Interviewer: What surface does the nanobody cover on this target, 2,4-dihydroxyhept-2-ene-1,7-dioic acid aldolase from Alphaproteobacteria? Both chains are numbered sequentially, without an antibody scheme.

The target is: MPASRAVVPTASASRYLQQLCKHWGHKFEVSFDPTAGKVALPSGPVELAASDTVLEVTCRIEGEGDLPRMQQVVADHLNRFAHREGELQFDWQPLA

The starting nanobody is: DVQLVESGGGSVQAGGSLRLSCAASGRLNKNIILAWFRQAPGKEREFVVAIKRKNGKKSYADSVKGRFTISVDNAKDTVYLQMNSLKPEDTAVYYCAAYVMLDTGIISESYWGLGTQVTVSS

Designer: It covers strands and loops bearing nonpolar Val7, Pro9 and Val54, polar Thr53, and charged Arg5 and Asp91. The binder's framework and its CDR1 and CDR3 loops meet the nonpolar residues, while CDR2 reaches target Asp91. Every structure and binding effect here is computed, not measured.

Interviewer: The first step mutates the binder's serine 59 to methionine in CDR2, plus threonine 104 to tyrosine and isoleucine 107 to leucine in CDR3. Is predicted binding stronger or weaker?

Designer: Weaker, so the starting design remains the incumbent, our best so far. Met59 adds contact with target Pro9, Tyr104 finds no steady partner, and Leu107 trades target Val7 for Glu56. Exchanging a nonpolar neighbour for a charged one may hurt, but no mutation is isolated.

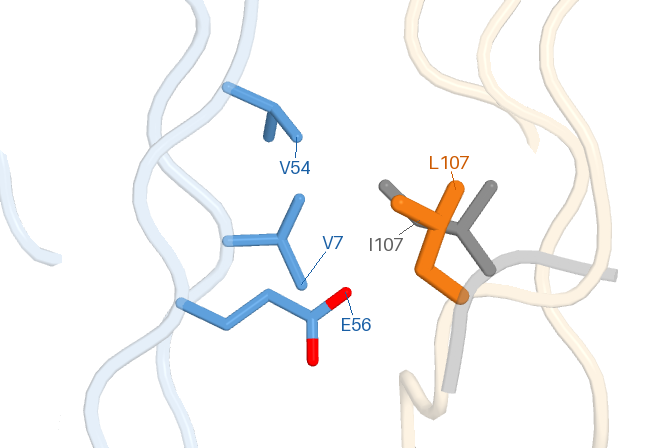
Isoleucine 107 to leucine, with the old side chain gray, the new one orange, and target Val7, Val54 and Glu56 blue. These views use one predicted model apiece and draw its polar contacts as dashes; only those that persist from model to model count as bonds in the text.

Interviewer: Would you keep or drop threonine 104 to serine, isoleucine 107 to glycine and serine 108 to valine, all in CDR3?

Designer: Keep them; predicted binding improves, making this the incumbent. Gly107 gives up side-chain packing but gains backbone hydrogen bonds to target Arg5 and Glu56, and Val108 takes over contact with target Val7. Binder Gly105 also bonds to that arginine, while Ser104 has no steady contact. The loop may fit the strands better, though the credit belongs to the set.

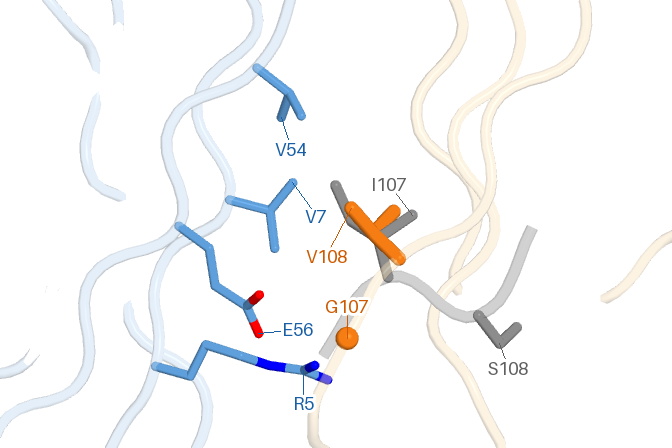
Isoleucine 107 to glycine and serine 108 to valine near target Arg5, Val7 and Glu56, with the old binder overlaid on the new pose.

Interviewer: Is leucine 102 to serine, in CDR3, a gain, a loss or neutral?

Designer: A predicted loss, so leucine stays. Neither residue touches the target steadily, but binder Gly107 loses its bond to target Glu56, suggesting an indirect effect through loop shape.

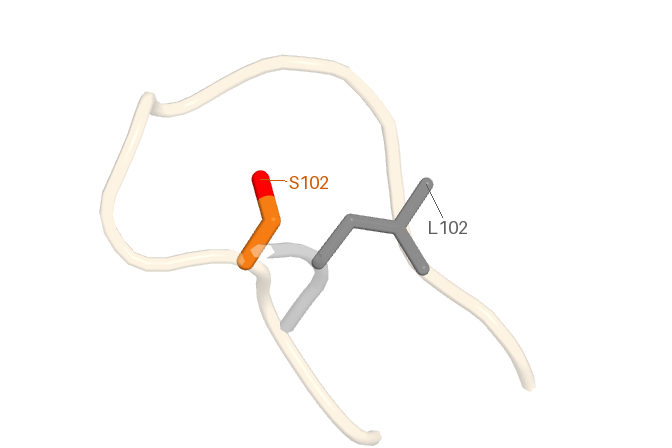
Leucine 102 to serine, with no target residue near enough to draw.

Interviewer: If CDR3 carried glycine 105 to phenylalanine, would binding strengthen?

Designer: No, predicted binding stays about the same, and the incumbent stands. The backbone bond to target Arg5 disappears, and the ring only grazes the surface. Binder Lys57 regains a salt bridge to target Asp91, which may compensate.

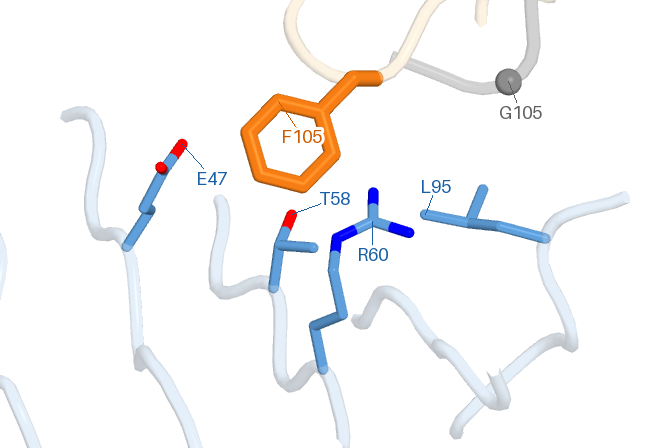
Glycine 105 to phenylalanine near target Glu47, Thr58, Arg60 and Leu95, with the old binder overlaid on the new pose.

Interviewer: Stronger or weaker for isoleucine 106 to tyrosine, also in CDR3?

Designer: Neither; the prediction is about equal, so isoleucine stays. It only brushes target Arg5 and Glu56, whereas tyrosine rests against target Thr58. Binder Lys57 meanwhile leaves target Gln89, so the changes may cancel.

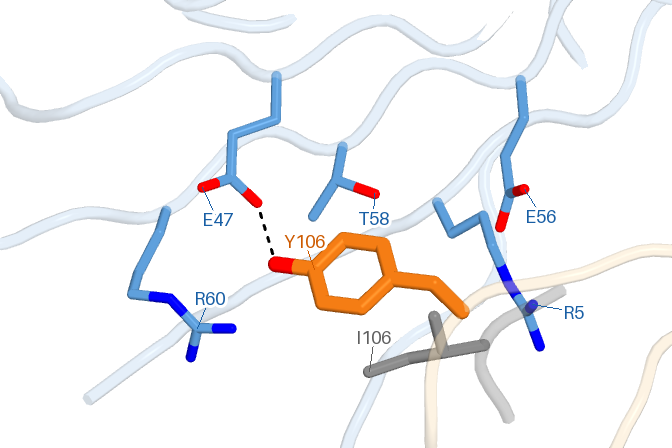
Isoleucine 106 to tyrosine, with target Arg5, Glu56 and Thr58.

Interviewer: And isoleucine 106 to proline: keep or drop?

Designer: Keep it as the new incumbent; modelled binding improves. Proline itself only skims the target, but binder Lys52 gains contact with target Gln93, and Lys57 trades target Gln89 for the Asp91 salt bridge. Proline restricts the backbone, so it may steady a useful loop shape.

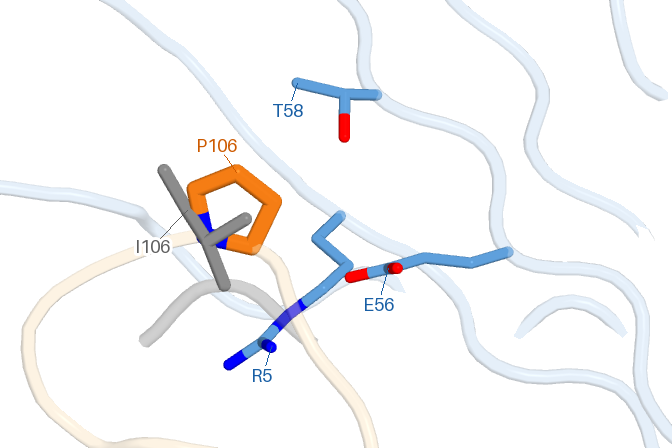
Isoleucine 106 to proline, with target Arg5, Glu56 and Thr58.

Interviewer: How would you label isoleucine 33 to tyrosine in CDR1, serine 59 to glutamate in CDR2 and tyrosine 99 to histidine in CDR3: gain, loss or neutral?

Designer: A large predicted loss. Tyr33 loses target Val7, and Glu59 moves from target Gln89 to nonpolar Pro9. His99 hydrogen-bonds to target Ser51, Thr53 and Glu56 but gives up Pro9, as does binder Phe37. New polar contacts apparently cannot make up for the disturbed packing, and the set is dropped.

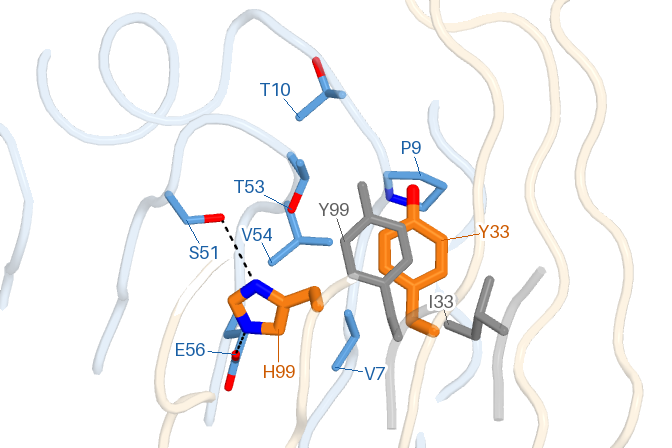
Tyrosine 99 to histidine and isoleucine 33 to tyrosine, with target Val7, Pro9, Thr53 and Val54.

Interviewer: Would binding strengthen with lysine 52 to isoleucine and serine 59 to valine in CDR2, plus leucine 102 to isoleucine?

Designer: No, it is predicted to weaken sharply, so the incumbent holds. Positions 59 and 102 keep their partners, but uncharged Ile52 cannot form lysine's salt bridge to target Asp91. Binder Asn55 and Lys57 lose their bonds to that aspartate too, making this polar cluster my main suspect.

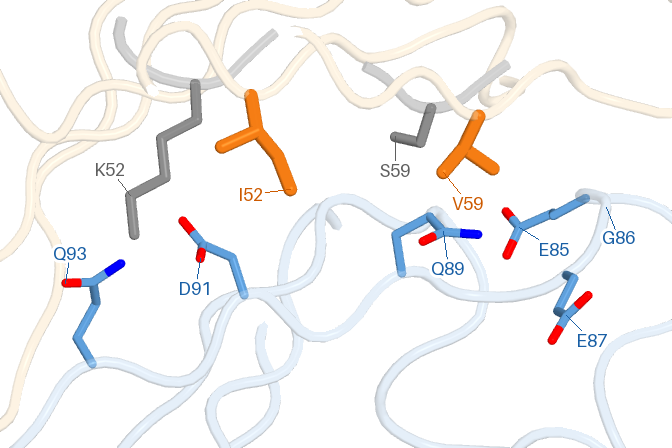
Serine 59 to valine and lysine 52 to isoleucine, with target Gln89, Asp91 and Gln93.

Interviewer: This step repeats leucine 102 to serine, on the current incumbent. Stronger or weaker?

Designer: Stronger in the prediction, and it becomes the incumbent. Both residues make a backbone bond to target Arg5, and binder Ala50 loses contact with target Pro9, so the contacts don't explain the gain. The only sequence difference from the earlier attempt is binder Pro106, which suggests that serine's value depends on the surrounding loop.

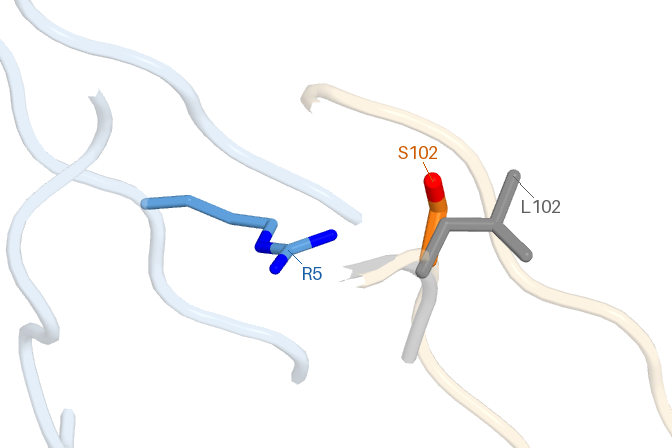
Leucine 102 to serine, with target Arg5.

Interviewer: Do you keep or drop valine 108 to asparagine in CDR3?

Designer: Drop it; computed binding suffers badly. Valine lies against target Val7 and Glu56, whereas asparagine meets target Tyr16, Glu85 and Leu88 in a different binding pose. A polar amide probably suits the original nonpolar contact poorly.

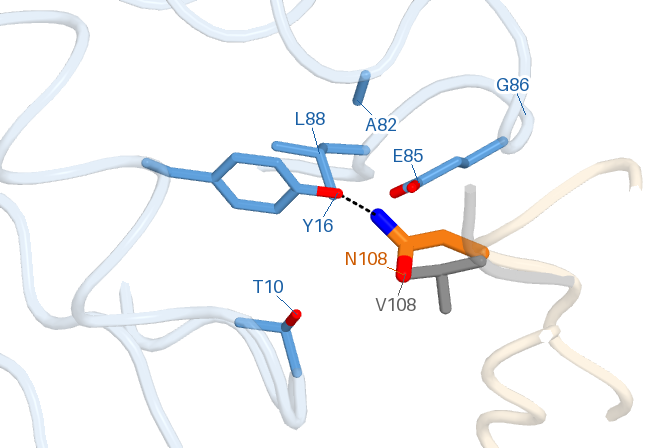
Valine 108 to asparagine near target Tyr16, Glu85 and Leu88, with the old binder overlaid on the new pose.

Interviewer: Gain, loss or neutral for isoleucine 33 to asparagine in CDR1?

Designer: A large predicted loss, so isoleucine stays. Asparagine loses target Val7 and finds no steady replacement, while binder Lys52 and Asn55 lose contacts with target Asp91. As with tyrosine here, the Val7 contact vanishes, suggesting that isoleucine's shape and nonpolar character both matter.

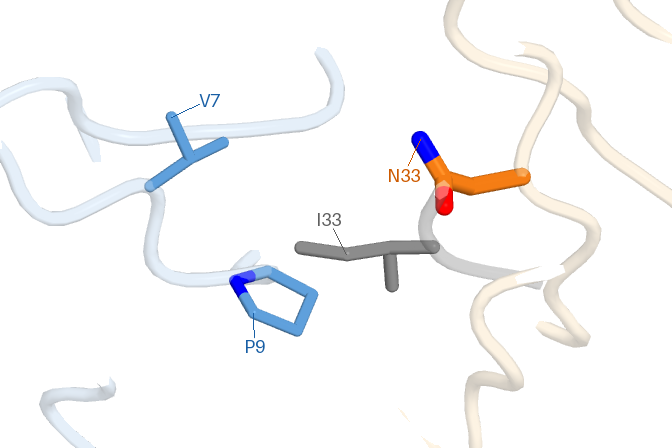
Isoleucine 33 to asparagine, with target Val7 and Pro9.

Interviewer: If CDR2 carried lysine 52 to histidine, and CDR3 methionine 101 to tyrosine and glycine 107 to glutamate, would binding strengthen?

Designer: No, it is expected to weaken greatly, and none is kept. The pose shifts, and the salt bridges to target Asp91 go. Tyr101 leaves target Val7 for Gln93, and Glu107 loses the backbone bond to target Glu56. Any of these could contribute.

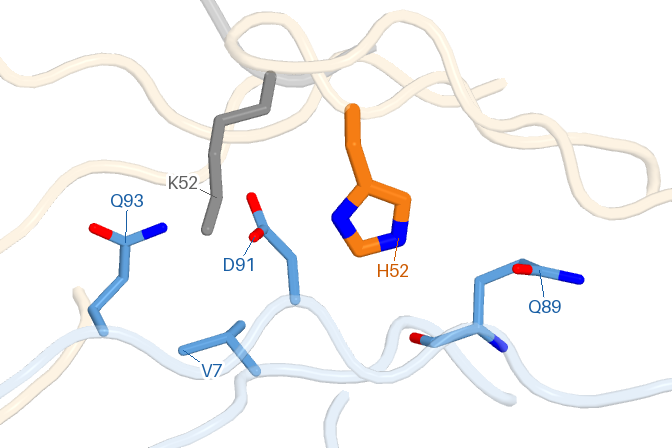
Lysine 52 to histidine, with target Gln89, Asp91 and Gln93.

Interviewer: Which word fits proline 106 to tryptophan, stronger or weaker?

Designer: Far weaker, as modelled, so proline stays. In the incumbent it sits against target Leu95, whereas tryptophan merely grazes target Arg5. Binder Met101 and Ser102 also lose their contacts. Since tyrosine was tolerated here earlier, losing proline's constraint may matter as well as added bulk.

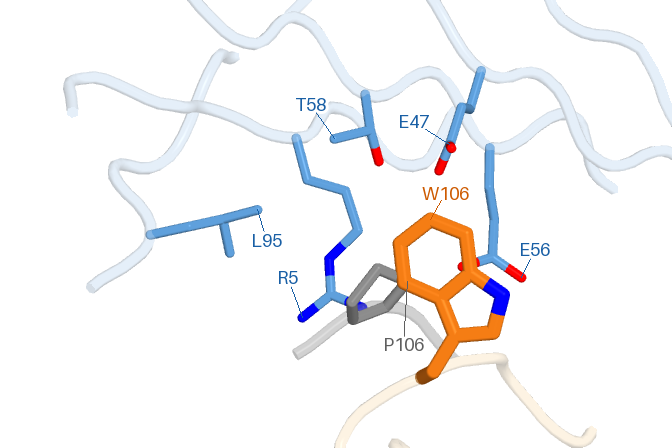
Proline 106 to tryptophan, with target Arg5, Thr58 and Leu95.

Interviewer: Keep or drop isoleucine 33 to arginine, serine 102 to glutamine and proline 106 to asparagine, across CDR1 and CDR3?

Designer: Drop them; predicted binding suffers greatly. The old residues meet target Val7, Arg5 and Leu95 respectively. The variant cannot be placed reliably on the target, so there are no new contacts to interpret.

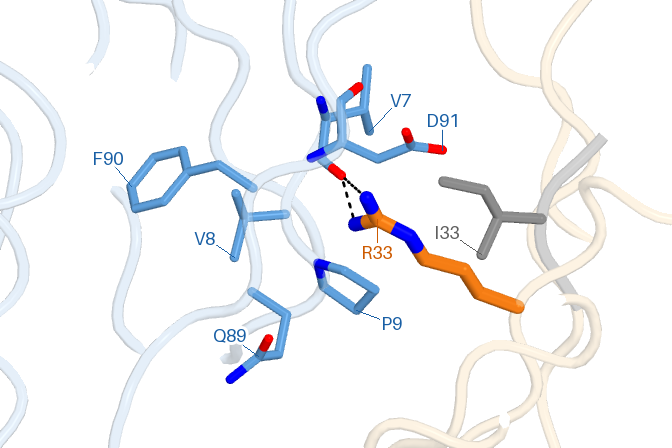
Isoleucine 33 to arginine, with target Val7, Pro9 and Asp91.

Interviewer: What label goes on lysine 57 to arginine in CDR2, with glycine 105 to alanine and serine 110 to glutamate in CDR3?

Designer: A predicted gain, giving a new incumbent. Arg57 preserves the salt bridge to target Asp91, and Ala105 the backbone bond to target Arg5. Where serine had no steady partner, the longer Glu110 hydrogen-bonds to target Ser51 and Thr53 and leans on Val54. That reach plausibly helps, although this step doesn't isolate it.

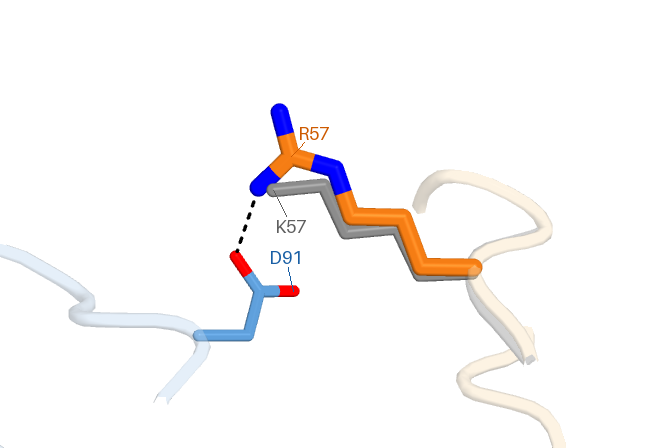
Lysine 57 to arginine, with target Asp91.

Interviewer: Would tyrosine 99 to phenylalanine, proline 106 to phenylalanine and glutamate 110 to leucine, all in CDR3, strengthen binding?

Designer: No, predicted binding falls steeply, and the incumbent stays. The mutations remove the hydroxyl and carboxylate that bond to target Thr53, along with the proline against target Leu95. No dependable pose emerges, so the cause remains uncertain.

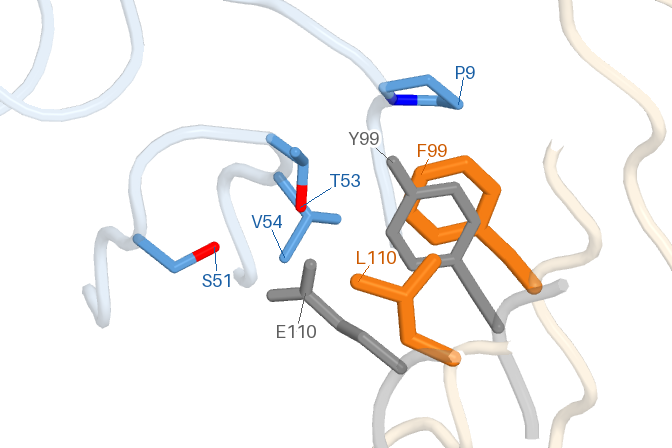
Tyrosine 99 to phenylalanine and glutamate 110 to leucine, with target Pro9, Ser51, Thr53 and Val54.

Interviewer: Which design comes out best overall?

Designer: That incumbent, which is predicted to bind far better than the start. It carries Arg57, Ser102, Ser104, Ala105, Pro106, Gly107, Val108 and Glu110.

Its sequence is: DVQLVESGGGSVQAGGSLRLSCAASGRLNKNIILAWFRQAPGKEREFVVAIKRKNGRKSYADSVKGRFTISVDNAKDTVYLQMNSLKPEDTAVYYCAAYVMSDSAPGVEEYWGLGTQVTVSS

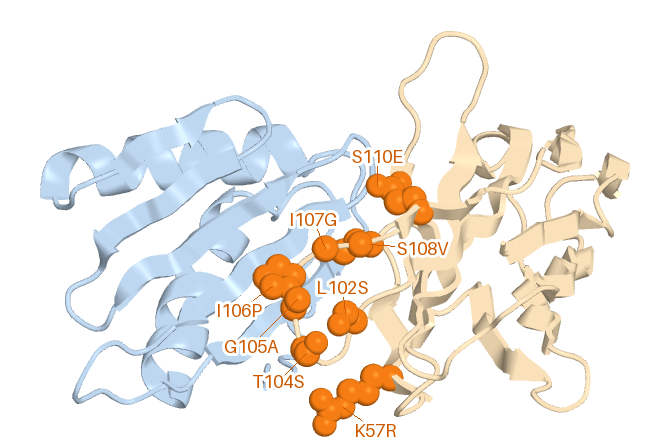
The final complex, with the target pale blue, the binder pale orange and side chains that differ from the start as orange spheres.

Interviewer: So what does this target want from a binder?

Designer: The predictions favor nonpolar cover for target Val7, from binder Ile33, Met101 and Val108, and aromatic cover for target Pro9, from binder Phe37, Phe47 and Tyr99. Target Asp91 suits positive side chains at binder positions 52 and 57, supported by Asn55. Target Thr53 suits hydrogen-bonding partners such as binder Tyr99 and Glu110.

They also favor a CDR3 whose backbone bonds to target Arg5 and Glu56, with small residues at 105 and 107, proline at 106, and serine at 102 only once that proline is present. They argue against polar replacements at binder positions 33 and 108, exchanging the proline for a bulky ring, and combinations that strip the polar partners from target Asp91 or Thr53.